The target is the Proteinase inhibitor I42 chagasin domain-containing protein from a Chloroflexota bacterium.

Target sequence: MTFSVSPSTAPPSPTGSIRPVSAGKGFGLIPDQDGQVVMVDADTDIIRLVLDDGWTWNVTADSAYLRLSSFGPLYGNGFTAQYWTFKLLQTGETKVSATGTPSCRSVSPPCDQPDRLYSVTIQTR

Starting minibinder: QPLLLLPPLDGPPSIWSFLIPYKIDGKKRTAKLKVKFDQKDPNKPPTVKLRFEGSSEDNEIEVPVEEFMKYPYASEFVAANKKELEKKQ

Backbone model:
Amino acid sequence: MTFSVSPSTAPPSPTGSIRPVSAGKGFGLIPDQDGQVVMVDADTDIIRLVLDDGWTWNVTADSAYLRLSSFGPLYGNGFTAQYWTFKLLQTGETKVSATGTPSCRSVSPPCDQPDRLYSVTIQTR
Amino acid sequence: QPLLLLPPLDGPPSIWSFLIPYKIDGKKRTAKLKVKFDQKDPNKPPTVKLRFEGSSEDNEIEVPVEEFMKYPYASEFVAANKKELEKKQ
């Protein structure tokens, strides 16, 4: 199954104090893994993708391996980004892909920034 | 909140790995950053403990979560804290 979501419509990220964490493992993906094959431990519970703000991202993943559990903006001091959190459903090889349309293309006058692509292959073991 | 509809029994994972592009002496490498979230006392600000996989546990640093979250990418945190993460023992 694939998803098509706009981060501008997503609920905000949790703010303030983080509620108690649980035992478990997460793996963080950032733009630097574009085009790469990454090795992820098979006992990983959550994979989180973080991408640049300024684009409307359409993120896709194979629902046999990854279930989108949350997504939204990620705010820091002087920056914003966007995140997608997936539960890892089974081990194997799977791909996360995204197409970014510049947000400024939706305003008047529209910018002419190009689309962006992101793709990462996840191998679990 | 993004997690408001989930059962309250589990919080977010406490142990994270990030792959960080990294240059040493002009050579490109990829390092794995291990990040452990710790909230021992719910009445105190939570912290994270961070070190590169394969480095000494004595190189582990501990910072408030608020400081770590100033950076949208873990690679930017690493760039700002390189000295502390690479100190020798």

All structures here are computer models of binder and target together, and all binding outcomes are predicted from them rather than measured.

The first mutant changes the binder's glutamine 39 to glutamate, which is predicted to make it bind the target better. Gln39 sits in a loop and only grazes target Ile18 and Pro20. With glutamate, the binder shifts, and residue 39 forms a backbone hydrogen bond with target Val21 and rests against Ala23, while binder Leu19 stops packing against target Gln33. No salt bridge appears, so the gain may come from how the loop settles. This mutant becomes the running best.

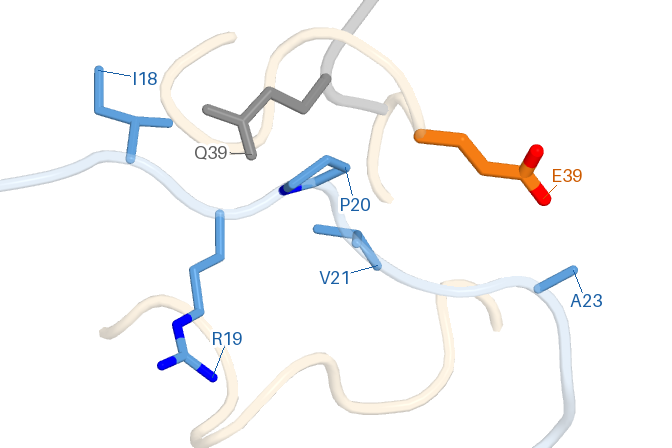
Glutamine 39 to glutamate near target Ile18, Pro20, Val21 and Ala23, with the old side chain gray, the new one orange and target residues blue. Each close-up shows one of several predicted models, with close polar atoms joined by dashes; the description keeps to bonds found in a majority of the models.

Mutating the binder's phenylalanine 37 to glutamate is a strongly affinity-reducing change in the model. Phe37, in the same loop, lies against target Val21, and without it the binder cannot be placed reliably. Trading a greasy ring for a charge probably removes hydrophobic support for the interface or the loop itself. Phe37 stays.

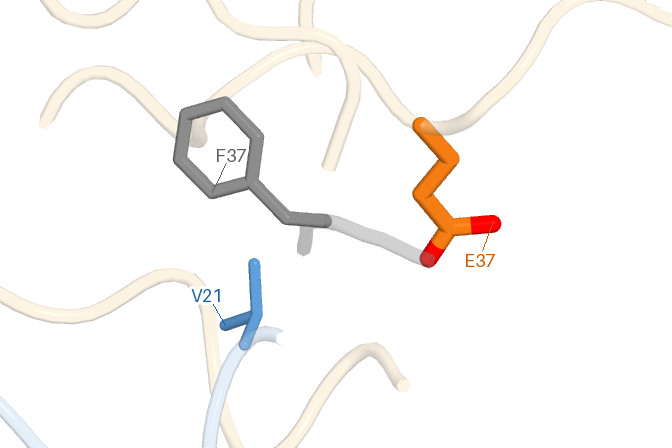
Phenylalanine 37 to glutamate beside target Val21, with the mutant overlaid on the earlier pose.

According to the structural model, changing the binder's proline 13 to phenylalanine decreases binding. This loop proline nestles against target Gly24, Lys25, Gly26 and Ile46. Phenylalanine reaches target Asp45 but loses Gly26, and binder Ser14 comes away from target Val21. The compact, rigid proline seems the better fit just ahead of the binder's first strand, and it is kept.

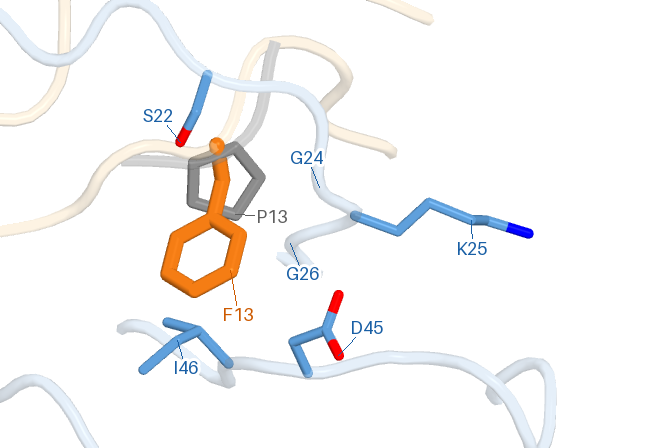
Proline 13 to phenylalanine among target Gly24, Lys25, Gly26, Asp45 and Ile46.

Predicted affinity goes up when the binder's leucine 5 becomes methionine. Leu5, in the N-terminal loop, has no stable contact with the target. In a shifted pose, Met5 lies against target Tyr75 and Phe79, and its backbone hydrogen bonds to Arg48. Binder Pro12 and Glu39 also settle onto target Val21. Methionine's flexible, sulfur-containing chain often suits aromatic rings, which may explain the gain. Met5 joins Glu39 in the running best.

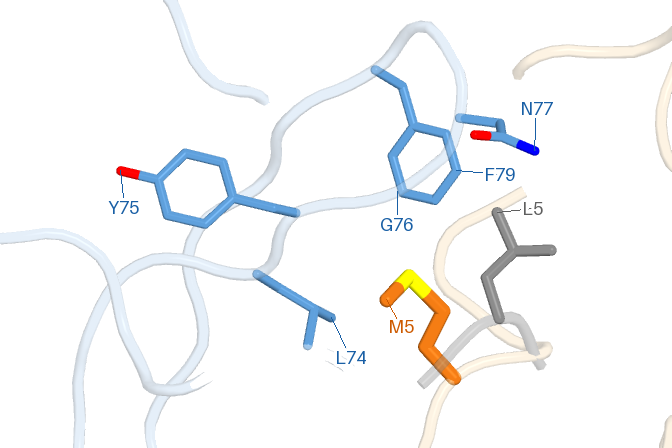
Leucine 5 to methionine near target Leu74, Tyr75 and Phe79.

If you change the binder's aspartate 10 to serine, serine 17 to glutamate and serine 75 to glycine, predicted binding goes down sharply. Glu17 keeps the strand's backbone bonds to target Gly26 and Gly28, but brings a negative charge close to target Asp41. Gly75, in the second helix, gives up serine's hydrogen bonds to target Asp32, and loop residue 10 loses a faint contact with target Arg19. Repulsion and lost bonds could both contribute, and none of these mutations is kept.

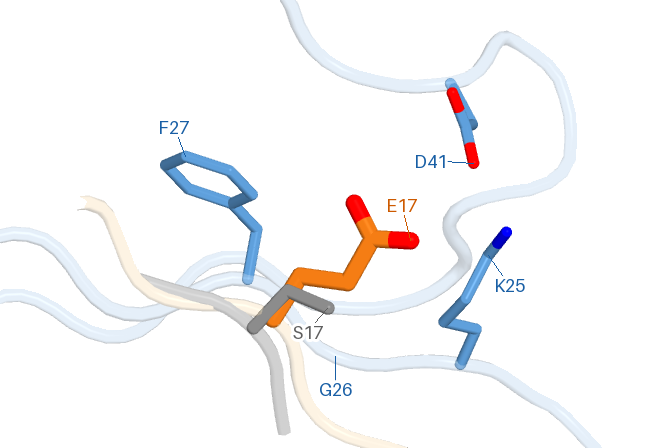
Serine 17 to glutamate with target Gly26, Phe27 and Asp41.

With the binder's leucine 4 changed to tyrosine, modelled binding trails that of the running best. Tyrosine gives this previously unengaged loop position a contact with target Ile30, and binder Leu3 finds target Phe79. But the pose moves, breaking the bond from binder Met5 to target Arg48 and lifting binder Pro12 and Glu39 off target Val21. The losses apparently outweigh the new packing, so the running best stands.

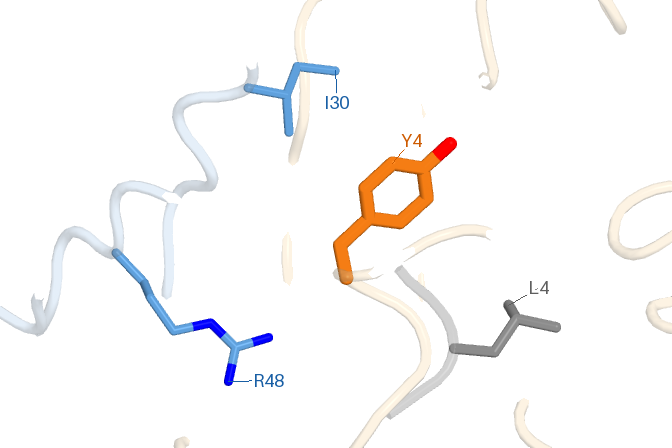
Leucine 4 to tyrosine near target Ile30 and Arg48, with the old binder overlaid on the new pose.

Changing proline 2 to alanine, serine 14 to aspartate and aspartate 38 to glutamate is predicted to make the binder bind far worse. All are loop positions. Pro2 touches target Val50, Phe79 and Ala81, whereas the smaller alanine only brushes Pro31. Asp14 swaps serine's hydrogen bonds to target Ser22 for a backbone bond to Gly24 and contact with Ala23, and residue 38 loses its slight touch on target Val21. With the pose also shifting, no single mutation can be blamed, and all are dropped.

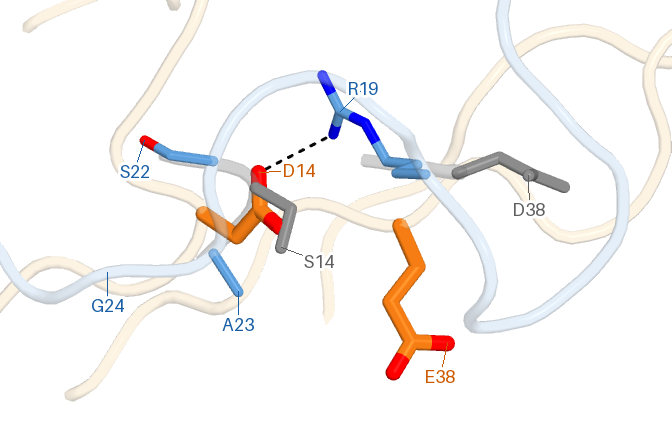
Serine 14 to aspartate and aspartate 38 to glutamate near target Arg19, Ser22, Ala23 and Gly24, with the old binder overlaid on the new pose.

For the binder, leucine 6 to phenylalanine, phenylalanine 18 to tryptophan and aspartate 38 to phenylalanine together make a large affinity-reducing change in the prediction. Phe18 lies in the first strand against target Gly28 and Ile30, while loop residues 6 and 38 only skim the target. The mutant has no dependable bound structure. The added bulk may be too much, but there are no new contacts to show where. The mutant is set aside.

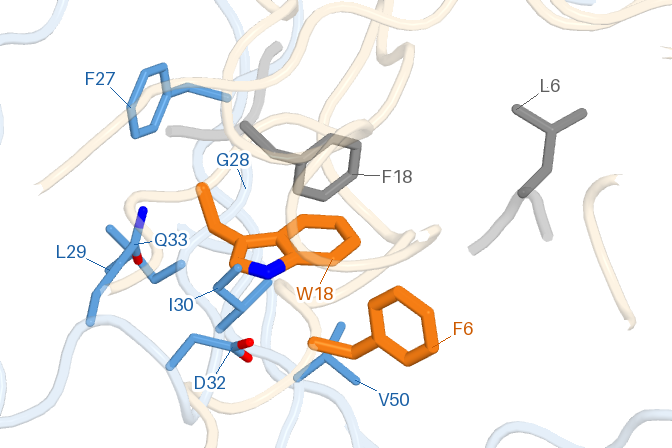
Leucine 6 to phenylalanine and phenylalanine 18 to tryptophan, overlaid on the earlier pose near target Gly28, Ile30 and Val50.

In the structural model, mutating the binder's proline 2 to leucine, leucine 6 to phenylalanine and proline 7 to valine decreases binding. Leu2 still reaches target Val50 and Phe79, and Phe6 gains packing against Gly28, Arg48 and Val50. Val7, however, surrenders most of proline's contact with target Arg48, Tyr83 and Thr85, and binder Met5 and Pro12 lose backbone hydrogen bonds. Removing prolines may loosen this loop. The running best is unchanged.

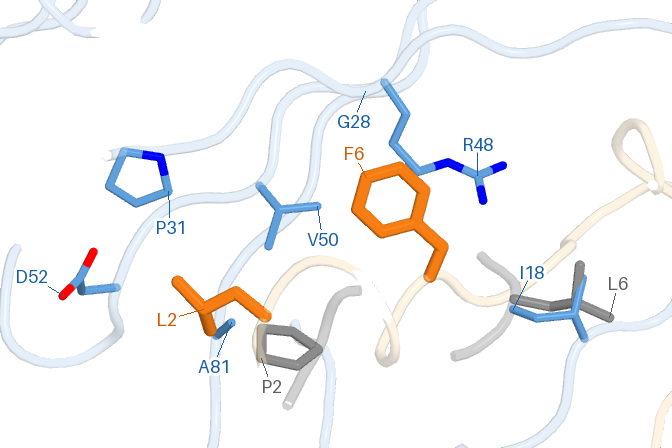
Proline 2 to leucine and leucine 6 to phenylalanine with target Gly28, Pro31, Arg48 and Val50.

For the mutant combining leucine 4 to tyrosine, methionine 5 to leucine and proline 12 to glutamate, predicted affinity goes up a long way. Binder Glu12 gives up proline's packing against target Val21, but adds hydrogen bonding to Ser22 and forms a salt bridge with Arg48. The N-terminal loop also rearranges. Leu5 lets go, while binder Leu3, Tyr4, Leu6 and Pro8 meet target Phe79, Ile30, Leu74 and Val21, respectively. Binder Tyr73 and Ser75 lose some hydrogen bonding.

The salt bridge is a tempting explanation, since Tyr4 alone was unfavorable and Leu5 undoes an earlier gain. Still, Glu12 is not tested alone, and the mutations may depend on each other. All three pass into the running best, alongside Glu39.

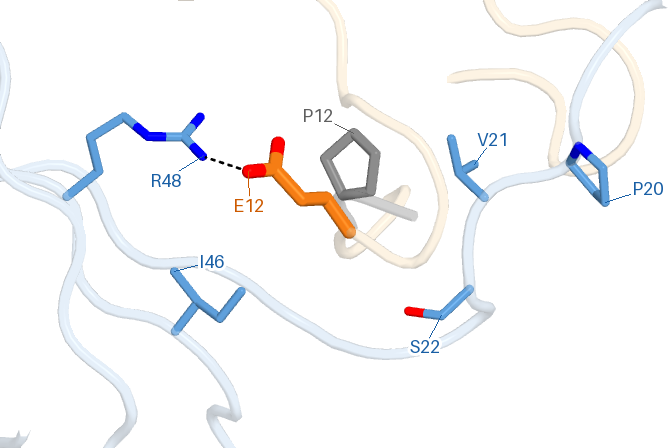
Proline 12 to glutamate with target Val21, Ser22, Ile46 and Arg48.

If you mutate the binder's leucine 6 to glutamine, tryptophan 16 to histidine and leucine 19 to histidine, computed binding falls steeply. Trp16, in the first strand, spans target Gly26, Phe27, Ile46 and Arg48, while the smaller histidine reaches only Gly26. Nearby backbone bonds to target Gly24 vanish too. Gln6 still touches target Leu74, and His19 keeps leucine's contacts and adds target Met39. That makes the missing tryptophan ring the leading suspect, though it is not isolated. Nothing is carried forward.

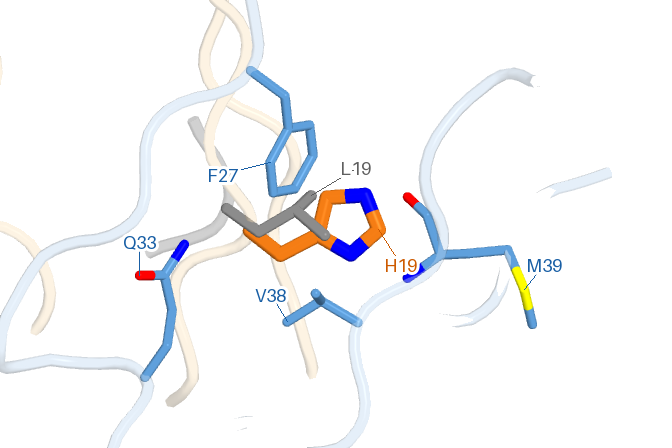
Leucine 19 to histidine among target Phe27, Gln33, Val38 and Met39.

With the binder's aspartate 10 changed to glutamate, glutamate 12 to leucine and serine 14 to proline, predicted binding lags far behind the running best. Residue 10 loses its salt bridge to target Arg19 despite keeping its charge. Leu12 touches target Ile46 but forfeits the bonds to Arg48 and Ser22. Pro14, which has neither a backbone NH nor a hydroxyl, loses serine's bonds to target Ser22 and Gly24. Stripping so many polar links from one loop probably explains the drop, and the mutant is discarded.

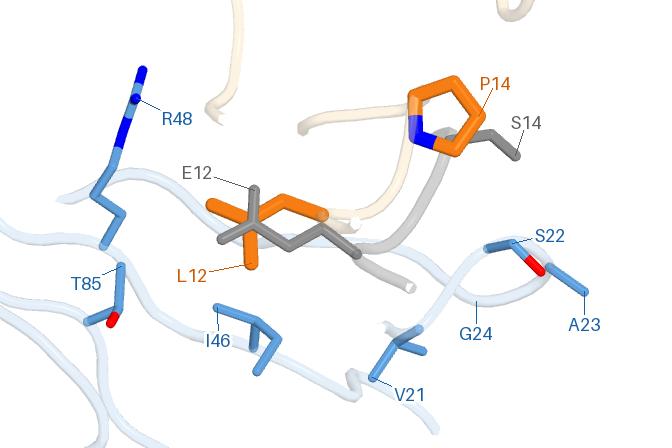
Glutamate 12 to leucine and serine 14 to proline near target Ser22, Gly24, Ile46 and Arg48.

Mutating isoleucine 15 to arginine, glutamate 39 to valine and lysine 40 to methionine is expected to make the binder bind much worse. In the strand, Arg15 lies against target Lys25 and bonds to the backbone of Ala23, but both it and binder Ser14 lose their backbone pairing with target Gly24. In the loop, Val39 retains the backbone bond to target Val21, and residue 40 remains peripheral. Isoleucine favors strands, so its removal may help fray the pairing. These mutations are not kept.

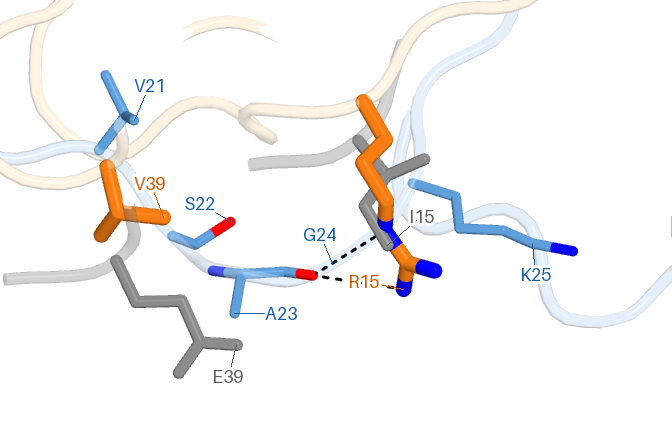
Isoleucine 15 to arginine and glutamate 39 to valine along target Val21 through Lys25.

On its own, the binder's glycine 11 to glutamate is modelled as a strongly affinity-reducing change. Either residue only grazes the target around Pro20 to Ser22, so direct contacts explain little. Farther along the loop, however, binder Ser14 loses hydrogen bonds to target Ser22 and Gly24. Glycine can adopt backbone angles that other residues resist, and the loop may need that freedom. Gly11 stays.

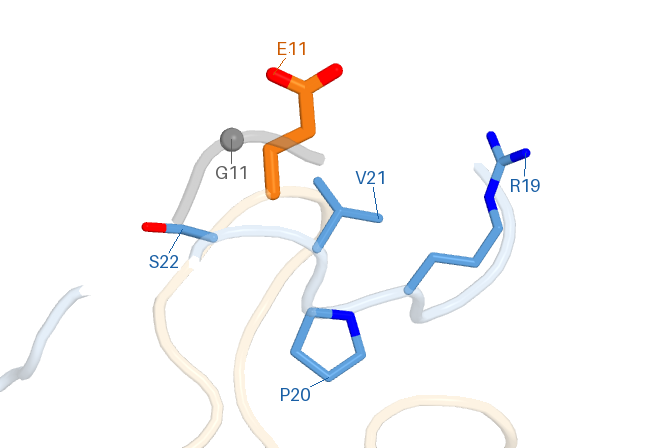
Glycine 11 to glutamate beside target Arg19 through Ser22.

According to the model, changing the binder's proline 8 to glutamine, glutamate 12 to glutamine and alanine 74 to methionine greatly decreases binding. Gln8 leaves target Val21, and neutral Gln12 offers target Arg48 a hydrogen bond in place of the salt bridge. Met74, in the second helix, reaches target Ile30, but binder Tyr4 loses that contact as the pose shifts. The result fits a role for the charge at 12 without proving it, and the running best holds.

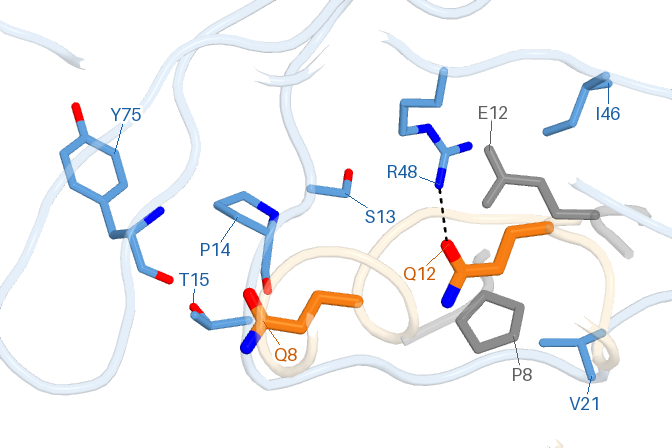
Glutamate 12 to glutamine and proline 8 to glutamine with target Val21, Ile46, Arg48 and Tyr75.

When the binder's isoleucine 15 becomes glutamate, phenylalanine 18 becomes threonine and glutamate 53 becomes aspartate, predicted affinity goes down. Thr18 gains hydrogen bonds to target Gly28 and Gln33, but both it and binder Tyr4 lose touch with target Ile30. Binder residues 14 and 15 again come unpaired from target Gly24, while loop residue 53 loses only a marginal contact with target Met39. The new polar bonds apparently fail to make up the difference, so this mutant is left behind.

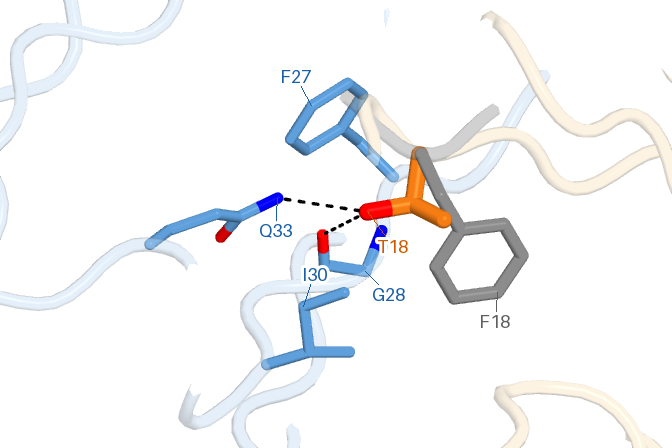
Phenylalanine 18 to threonine with target Phe27, Gly28, Ile30 and Gln33.

The best design overall carries leucine 4 to tyrosine, proline 12 to glutamate and glutamine 39 to glutamate, with position 5 back at leucine. It is predicted to bind far better than the starting design, and its interface is modelled with confidence.

Final design: QPLYLLPPLDGEPSIWSFLIPYKIDGKKRTAKLKVKFDEKDPNKPPTVKLRFEGSSEDNEIEVPVEEFMKYPYASEFVAANKKELEKKQ

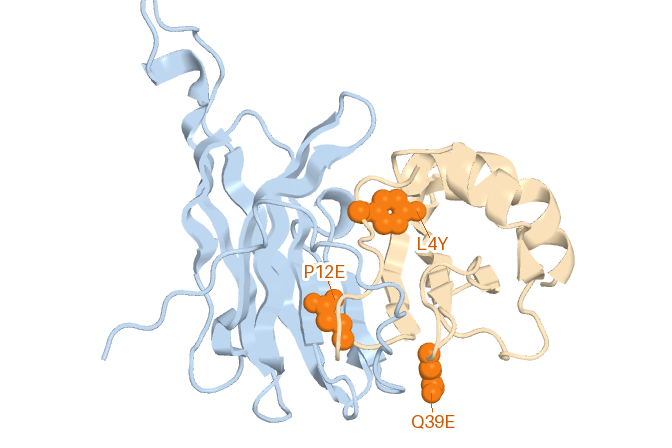
The final complex, with the target pale blue, the binder pale orange and side chains that differ from the start shown as orange spheres.

The predictions favor a binder whose residues 12 to 17 pair backbone to backbone with the target's glycine-rich stretch from Ser22 to Gly28. Along and beside that pairing, they favor compact Pro13, hydrogen-bonding Ser14, strand-forming Ile15, a broad aromatic at 16, a small neutral residue at 17 and hydrophobic side chains at 18 and 19. Acidic binder residues at 10 and 12 meet target Arg19 and Arg48, with glycine between them. Binder Leu3, Tyr4, Leu6 and Pro8 cover hydrophobic patches, while Phe37 and Glu39 appear to support the loop beside target Val21. Many of these preferences are inferred from combined mutations, with the most direct evidence for Gly11, Pro13, Phe37 and Glu39.

The predictions argue against glutamate at binder positions 11 or 37 and a bulky ring at 13. More tentatively, they disfavor negative charge near target Asp41, shrinking binder Trp16, and gaining side-chain contacts at the expense of the backbone pairing.